Scientist: The site on our target, an HU domain-containing protein from Aequorivita, features a histidine on a loop amid otherwise helical residues. The binder is a nanobody, and both chains are numbered sequentially, without antibody numbering.

The target sequence is: MFPFKLTQKKDTLKTQEHFYYATAIKVGSLEEEVLIASLSERSKLHPVDCERLLYHLADLMGETLMEGKTVSLPNLGIFRATISSKGVAAPKDFKKEFIKGLKIAFLPHKRMKAKMKAVQFKEIRR

The starting nanobody is: QVKLEESGGGLVQAGRSLRLSCAASEHTGGIFWMGWFRQAPGKERESVAVIRVSSGWTSYADSVKGRFTISRDNAKKTLYLQMNSLKPEDTAVYYCAALRFGPNFGYSWGQGTQVTVSS

The two are predicted to dock like this:
Amino acid sequence: MFPFKLTQKKDTLKTQEHFYYATAIKVGSLEEEVLIASLSERSKLHPVDCERLLYHLADLMGETLMEGKTVSLPNLGIFRATISSKGVAAPKDFKKEFIKGLKIAFLPHKRMKAKMKAVQFKEIRR
Amino acid sequence: QVKLEESGGGLVQAGRSLRLSCAASEHTGGIFWMGWFRQAPGKERESVAVIRVSSGWTSYADSVKGRFTISRDNAKKTLYLQMNSLKPEDTAVYYCAALRFGPNFGYSWGQGTQVTVSS
């Protein structure tokens, strides 16, 4: 079950009412060492090889995204870089210095989305 | 190039203990894992124990679990292997290894130290 709590938030400028919303409760994280050990056990690969795979995957993804290409990961989803800049009135006025940078966007695979839809929720009150 | 020098090997009776040391010097940056590997005559080199440099997390071959302990002294840049309850099948040349990732991925090896366990 996914744990949540109710949090009161101030409304928009138009109403001044307070409303209650579900908010997530952080219950922990899967740290790097536990992730590596778990992957090693499930895959029967040595723990060093599991990290080697992840390291080079990250490096390859970074290089690919820097070229403007997407990275499609089996069962995980698609990564792409998005670009932002300040605007100009005409194309001739644009300078590369106006580019604010790149951000990474992720589109989850249908398998991951299905797990999110199947979840049951549990309210934590105290 | 990281330079690895092993010591502590020798001849020992079954049931006794040895402690191997590996001094790491020169270009020690960028190492993600260190470990001990061994090679018996006519066999392939196999992993014995590894330690993740950033966290100290360890993993052991099944054949040595509960008998061998890998550890690292960060200040001295020294890797250890405590080998307890030694058996004749532990006889091998033991190699210290350092593993880098990235463009220069690969093992750097020491020259090895002989461990011989007599019955």

What surrounds that histidine?

Colleague: The target's His46 adjoins nonpolar Pro47 and Val48. The site also includes acidic Glu32, Glu33 and Glu51, nonpolar Ile36 and Ala37, and a stretch bearing Arg52, Tyr55 and His56. All structures and binding outcomes here are computed, not measured. Each variant carries mutations in the binder and is compared with the template, the best design so far.

Scientist: Could serine 55 to glycine with serine 59 to tryptophan, both in CDR2, cost the binder some grip?

Colleague: No, the predicted grip stays about the same. Gly55 gives up serine's hydrogen bond to the target's Glu33, while Trp59 rests against His46 and Pro47, where serine only grazed the proline. Loss and gain may cancel, and neither mutation is kept.

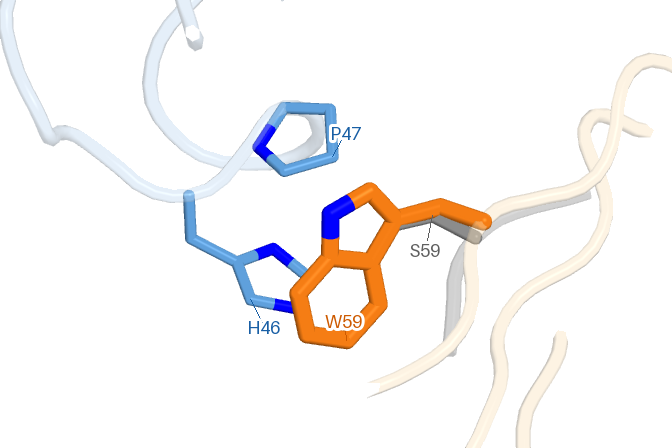
Serine 59 to tryptophan beside the target's His46 and Pro47, with the old side chain gray, the new one orange and target residues blue. The close-ups each come from a single predicted structure, whose polar contacts are dashed; some don't hold up in repeat predictions, and the text doesn't count them.

Scientist: Is the variant with valine 50 to tyrosine and tryptophan 57 to tyrosine predicted to bind better?

Colleague: No, far worse, with no reliable placement on the target. In the template's CDR2, Val50 fits against the target's His46 and Val48, and Trp57 covers Glu33, Ala37 and Pro47. Crowding at 50 or reduced coverage at 57 could be responsible.

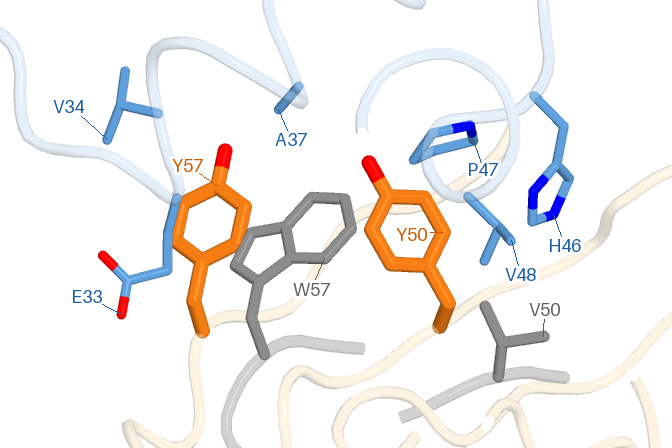
Valine 50 to tyrosine and tryptophan 57 to tyrosine near the target's Glu33, Ala37, His46, Pro47 and Val48.

Scientist: Is binding enhanced by tryptophan 57 to histidine?

Colleague: No, it is predicted to diminish. Histidine only brushes the target's Glu33 and Ala37 and loses Pro47. Its small, polar ring probably cannot span the patch that tryptophan covers.

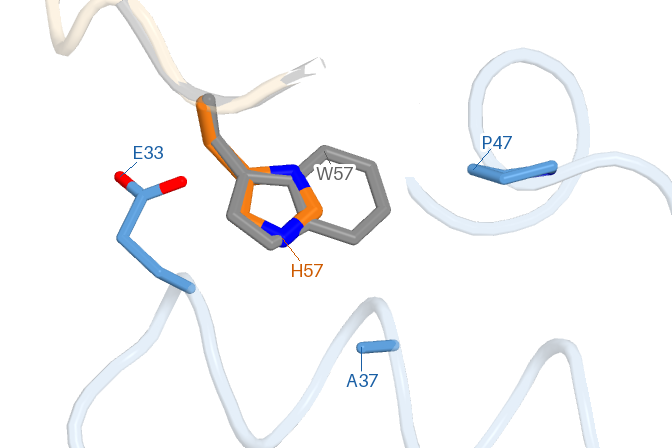
Tryptophan 57 to histidine beside the target's Glu33, Ala37 and Pro47.

Scientist: Tell me if phenylalanine 32 to histidine, in CDR1, compromises binding.

Colleague: It doesn't; predicted binding strengthens, and this variant becomes the template. Both rings lie against the target's Tyr55. Histidine is smaller and more polar, but the contacts don't reveal why it is favored.

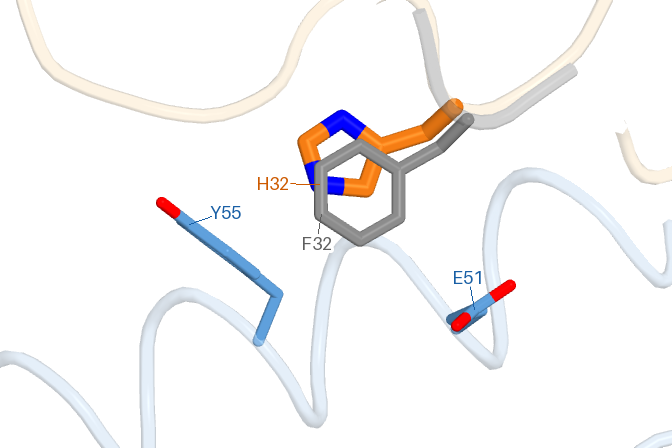
Phenylalanine 32 to histidine near the target's Glu51 and Tyr55.

Scientist: Could glycine 102 to threonine, in CDR3, loosen the grip?

Colleague: No, the expected grip is much as before. Glycine skims the target's Tyr55 and His56, and threonine skims only His56. The added side chain apparently finds little to hold, so the template keeps glycine.

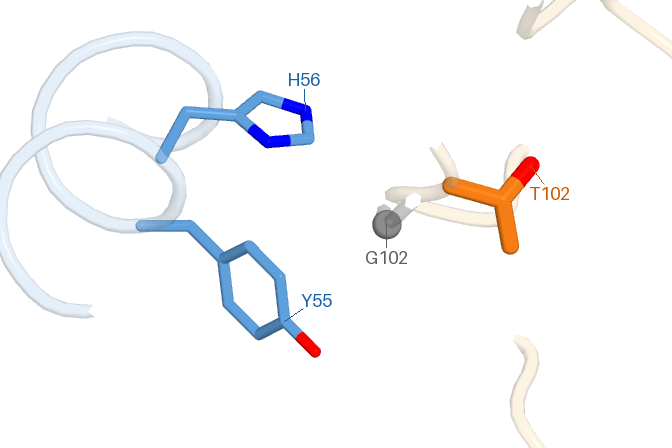
Glycine 102 to threonine near the target's Tyr55 and His56.

Scientist: Does tryptophan 33 to histidine make a better binder?

Colleague: No, it is predicted to be far worse, and its position on the target is uncertain. The binder's Trp33, in CDR1, lies on the target's Pro47 and Val48 while hydrogen bonding to Glu51. Histidine can donate a hydrogen bond too, but probably lacks the reach and nonpolar area to do both jobs.

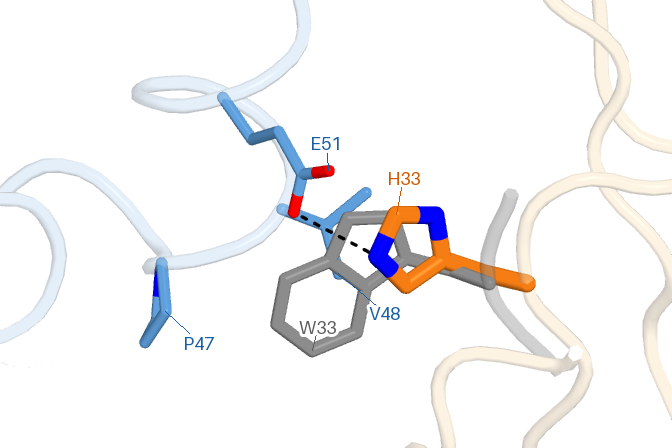
Tryptophan 33 to histidine beside the target's Pro47, Val48 and Glu51.

Scientist: Does the binder's arginine 52 to aspartate enhance binding?

Colleague: No, predicted binding falls sharply, leaving no trustworthy bound arrangement. This CDR2 arginine forms salt bridges with the target's Glu32, Glu33 and Glu51 and leans on Ile36. Aspartate would bring a short, negative side chain to an acidic cluster, likely replacing attraction with repulsion.

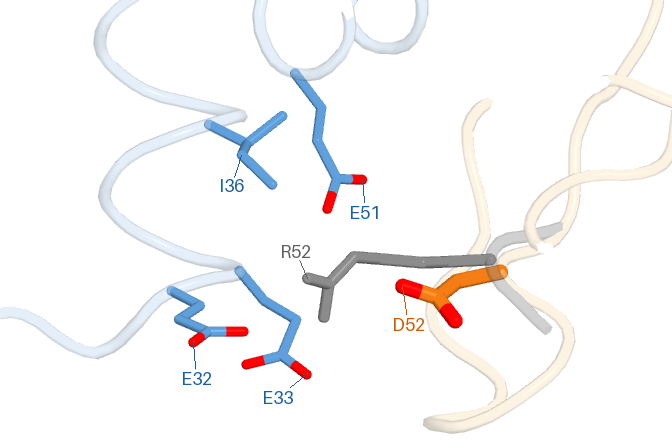
Arginine 52 to aspartate, with the variant laid onto the earlier design's pose, near the target's Glu32, Glu33, Ile36 and Glu51.

Scientist: Tell me whether tryptophan 33 to tyrosine with phenylalanine 101 to alanine compromises binding.

Colleague: Yes, severely in the prediction, and the binder finds no dependable fit. Phe101, in CDR3, normally presses against the target's Glu51, Arg52 and Tyr55. Alanine removes that ring, while tyrosine changes the shape facing Pro47 and Val48. The blame cannot be divided between them.

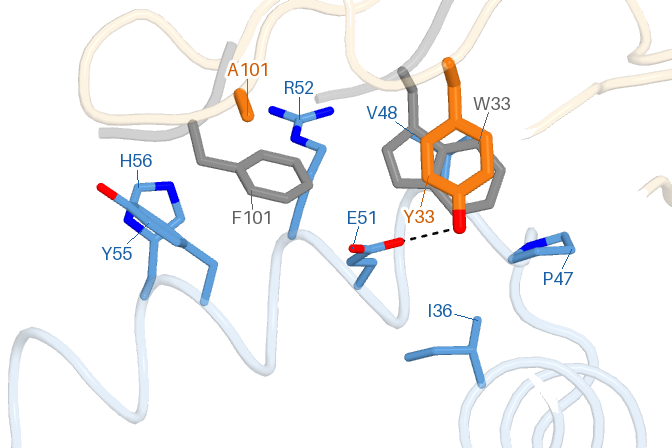
Tryptophan 33 to tyrosine and phenylalanine 101 to alanine near the target's Pro47, Val48, Glu51, Arg52 and Tyr55.

Scientist: Could tryptophan 57 to arginine cost some grip?

Colleague: Yes, the modelled grip loosens greatly. Arginine stays against the target's Glu33 but forms no salt bridge, and it loses Ala37 and Pro47. As with histidine, the missing nonpolar coverage seems to matter.

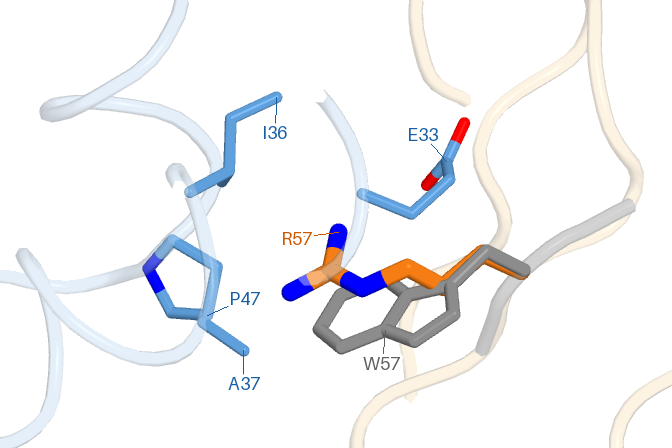
Tryptophan 57 to arginine near the target's Glu33, Ile36, Ala37 and Pro47.

Scientist: Is the tryptophan 33 to isoleucine variant predicted to be the better binder?

Colleague: No, predicted much worse, with no clear docking position. Isoleucine is nonpolar, like the target's Pro47 and Val48, but it lacks tryptophan's flat face and its side chain cannot hydrogen bond to Glu51.

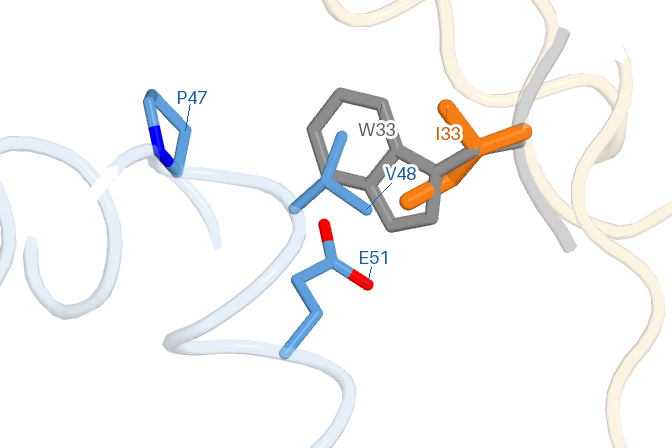
Tryptophan 33 to isoleucine beside the target's Pro47, Val48 and Glu51.

Scientist: Is binding enhanced by serine 55 to isoleucine with phenylalanine 101 to leucine?

Colleague: No, it is greatly diminished in the prediction. Ile55 still touches the target's Glu33 but loses the hydrogen bond. Leu101 keeps Glu51 and lets go of the target's Arg52 and Tyr55, while the binder's Arg52 slips off Ile36. Either mutation could contribute.

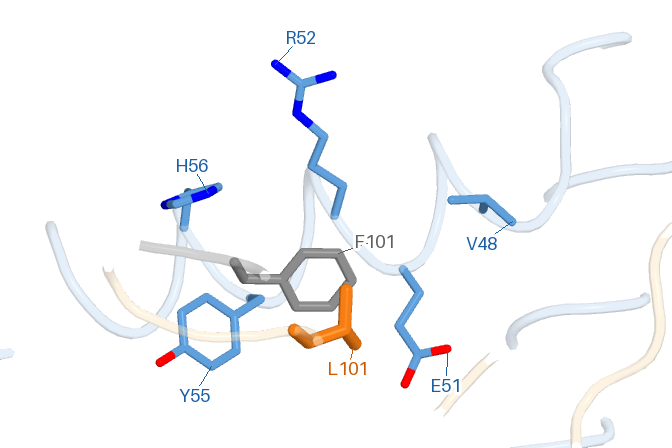
Phenylalanine 101 to leucine, from the double variant, near the target's Glu51, Arg52 and Tyr55.

Scientist: Tell me if phenylalanine 101 to tyrosine with glycine 102 to aspartate compromises binding.

Colleague: Yes, predicted binding is weaker. Tyr101 keeps the ring's contacts and adds a hydrogen bond to the target's Glu51, while Asp102 finds no lasting partner. Elsewhere, the binder's Trp33 trades packing against Pro47 for Glu51, and its Arg52 leaves Ile36. The new bond may come at the expense of the surrounding fit.

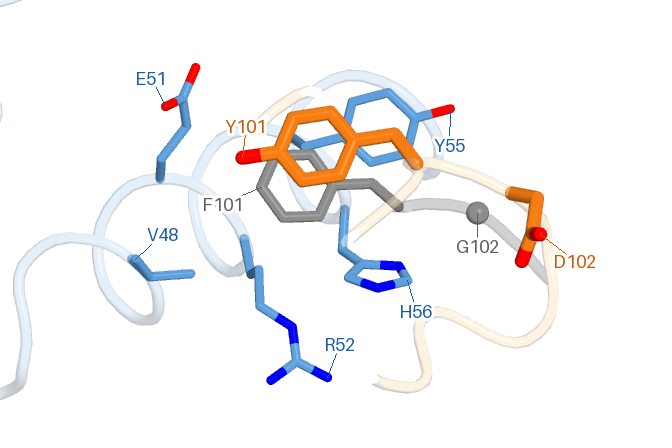
Phenylalanine 101 to tyrosine and glycine 102 to aspartate near the target's Glu51, Arg52, Tyr55 and His56.

Scientist: Could phenylalanine 101 to leucine alone cost some grip?

Colleague: Yes, the predicted grip loosens. Leucine still meets the target's Glu51, Arg52 and Tyr55, though perhaps less snugly than a flat ring, and the binder's Arg52 again loses Ile36. The drop is smaller than with Ile55 included, suggesting that isoleucine adds its own penalty there.

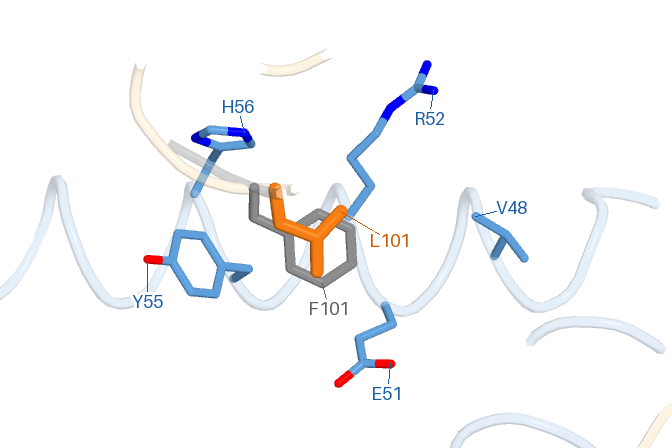
Phenylalanine 101 to leucine beside the target's Glu51, Arg52 and Tyr55.

Scientist: Does phenylalanine 101 to tyrosine alone give a better binder?

Colleague: No, it is predicted to be far worse, and the complex is poorly defined. The added hydroxyl may be hard to accommodate where phenylalanine meets the target's Glu51, Arg52 and Tyr55. The contacts don't explain why adding Asp102 softens the loss.

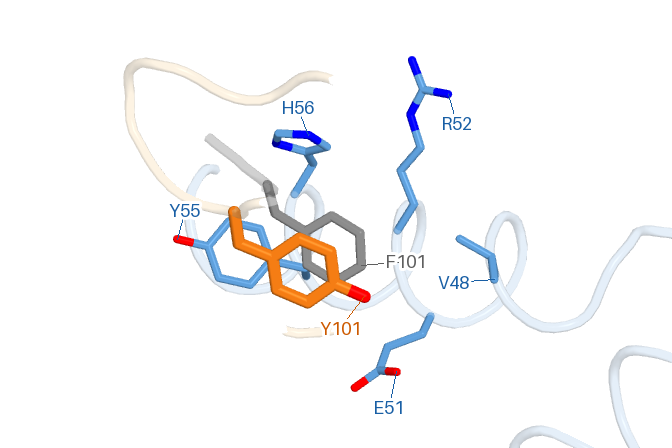
Phenylalanine 101 to tyrosine beside the target's Glu51, Arg52 and Tyr55.

Scientist: Is binding enhanced by tryptophan 33 to methionine?

Colleague: No, expected binding drops steeply, and no convincing placement emerges. Flexible methionine offers neither a broad ring for the target's Pro47 and Val48 nor a donor for Glu51. Together with the other replacements, this suggests the position needs tryptophan's combination of size, shape and hydrogen bonding.

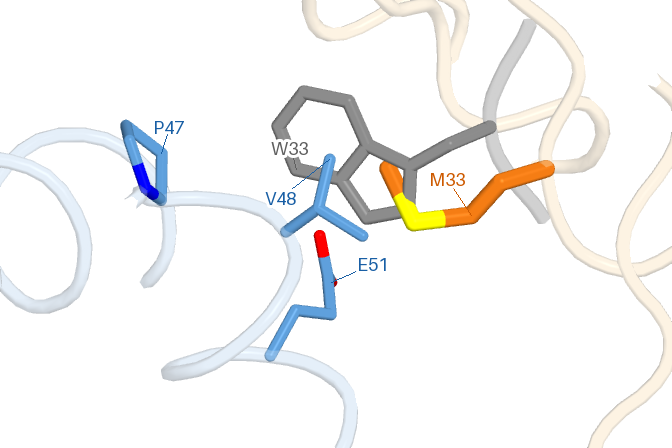
Tryptophan 33 to methionine beside the target's Pro47, Val48 and Glu51.

Scientist: Tell me whether valine 50 to histidine with glycine 106 to glutamate compromises binding.

Colleague: Yes, heavily, by the prediction. His50 retains valine's contacts with the target's His46 and Val48, but the binder's framework Ser47 stops nestling against His46. In CDR3, Gly106 grazes the target's Arg52, whereas glutamate makes no stable contact despite its opposite charge. Crowding at 50 or lost flexibility at 106 could explain the result.

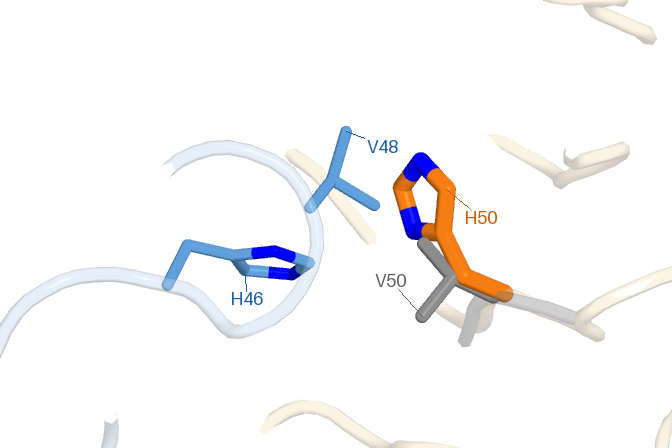
Valine 50 to histidine beside the target's His46 and Val48.

Scientist: Could tryptophan 57 to valine with serine 59 to leucine weaken the grip?

Colleague: Yes, the computed grip is far looser, and the binding arrangement is unresolved. Valine is probably too small to cover the target's Glu33, Ala37 and Pro47. Leucine, replacing a serine that hardly reaches Pro47, offers no rescue, though its own effect is unknown.

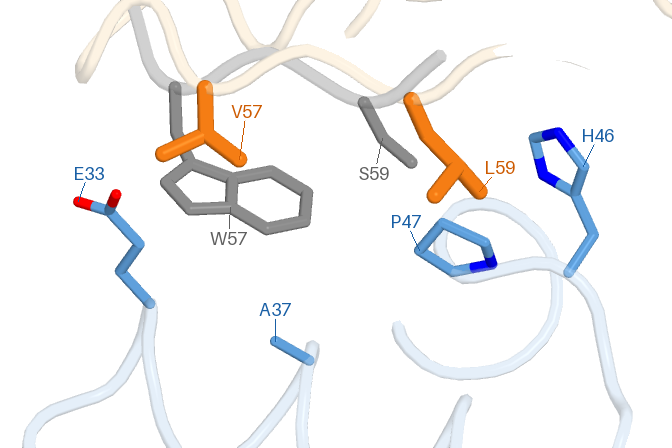
Tryptophan 57 to valine and serine 59 to leucine near the target's Glu33, Ala37, His46 and Pro47.

Scientist: Is the variant with leucine 99 to isoleucine and phenylalanine 105 to aspartate, both in CDR3, predicted to bind better?

Colleague: Yes, predicted better, and it becomes the template. Phe105 only brushes the target's Arg52 in the previous template, whereas Asp105 forms a salt bridge with it and both touches and hydrogen bonds to His56. Ile99 gives up leucine's packing against the target's Val48 and Arg52, merely skimming Val48, which Phe101 now contacts. Charge pairing is a plausible source of the gain, but neither mutation is tested alone.

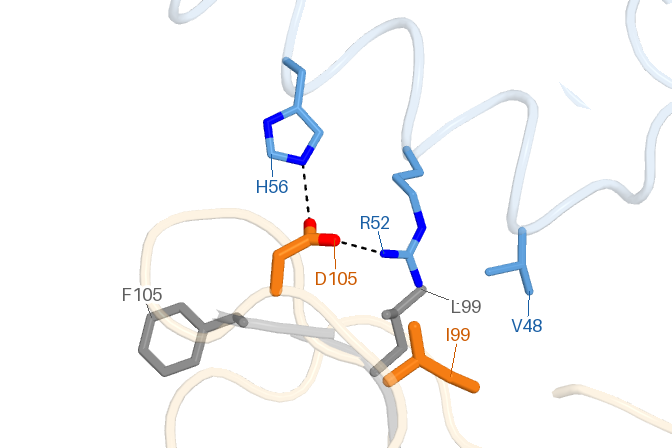
Leucine 99 to isoleucine and phenylalanine 105 to aspartate near the target's Val48, Arg52 and His56.

Scientist: Which design is best overall?

Colleague: That one, carrying phenylalanine 32 to histidine, leucine 99 to isoleucine and phenylalanine 105 to aspartate. It is predicted to bind far better than the starting nanobody, with moderate confidence in the modelled interface.

Its sequence is: QVKLEESGGGLVQAGRSLRLSCAASEHTGGIHWMGWFRQAPGKERESVAVIRVSSGWTSYADSVKGRFTISRDNAKKTLYLQMNSLKPEDTAVYYCAAIRFGPNDGYSWGQGTQVTVSS

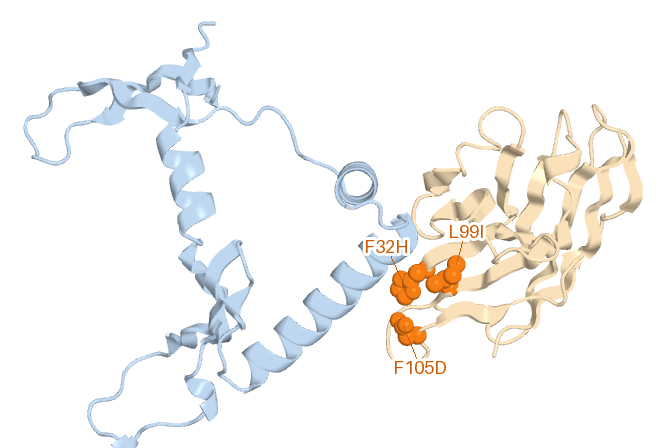
The final complex, with the target pale blue, the binder pale orange and side chains that differ from the start shown as orange spheres.

Scientist: So what does this target want from a binder?

Colleague: The predictions favor matched charges around closely fitted aromatic rings. The binder's Arg52 supplies positive charge to the target's Glu32, Glu33 and Glu51. Asp105, favored together with Ile99, supplies negative charge to the target's Arg52 and a hydrogen bond partner to His56.

Among the rings, the binder's Trp33 covers the target's Pro47 and Val48 while bonding to Glu51, Trp57 spans Glu33, Ala37 and Pro47, and Phe101 lies against Val48, Glu51, Arg52 and Tyr55. Small side chains complete the binder's fit, with Val50 and Ser47 at the target's His46, and Ser55 at its Glu33. Histidine is preferred to phenylalanine at binder position 32, for unclear reasons.

The predictions argue against replacing either tryptophan, putting leucine or tyrosine at 101, or reversing the binder's charge at 52. Rings at 50 and isoleucine at 55 also look unfavorable, though they appear only in paired mutations. A new hydrogen bond or a nearby opposite charge is not enough in itself, and seems to help only when the surrounding fit survives.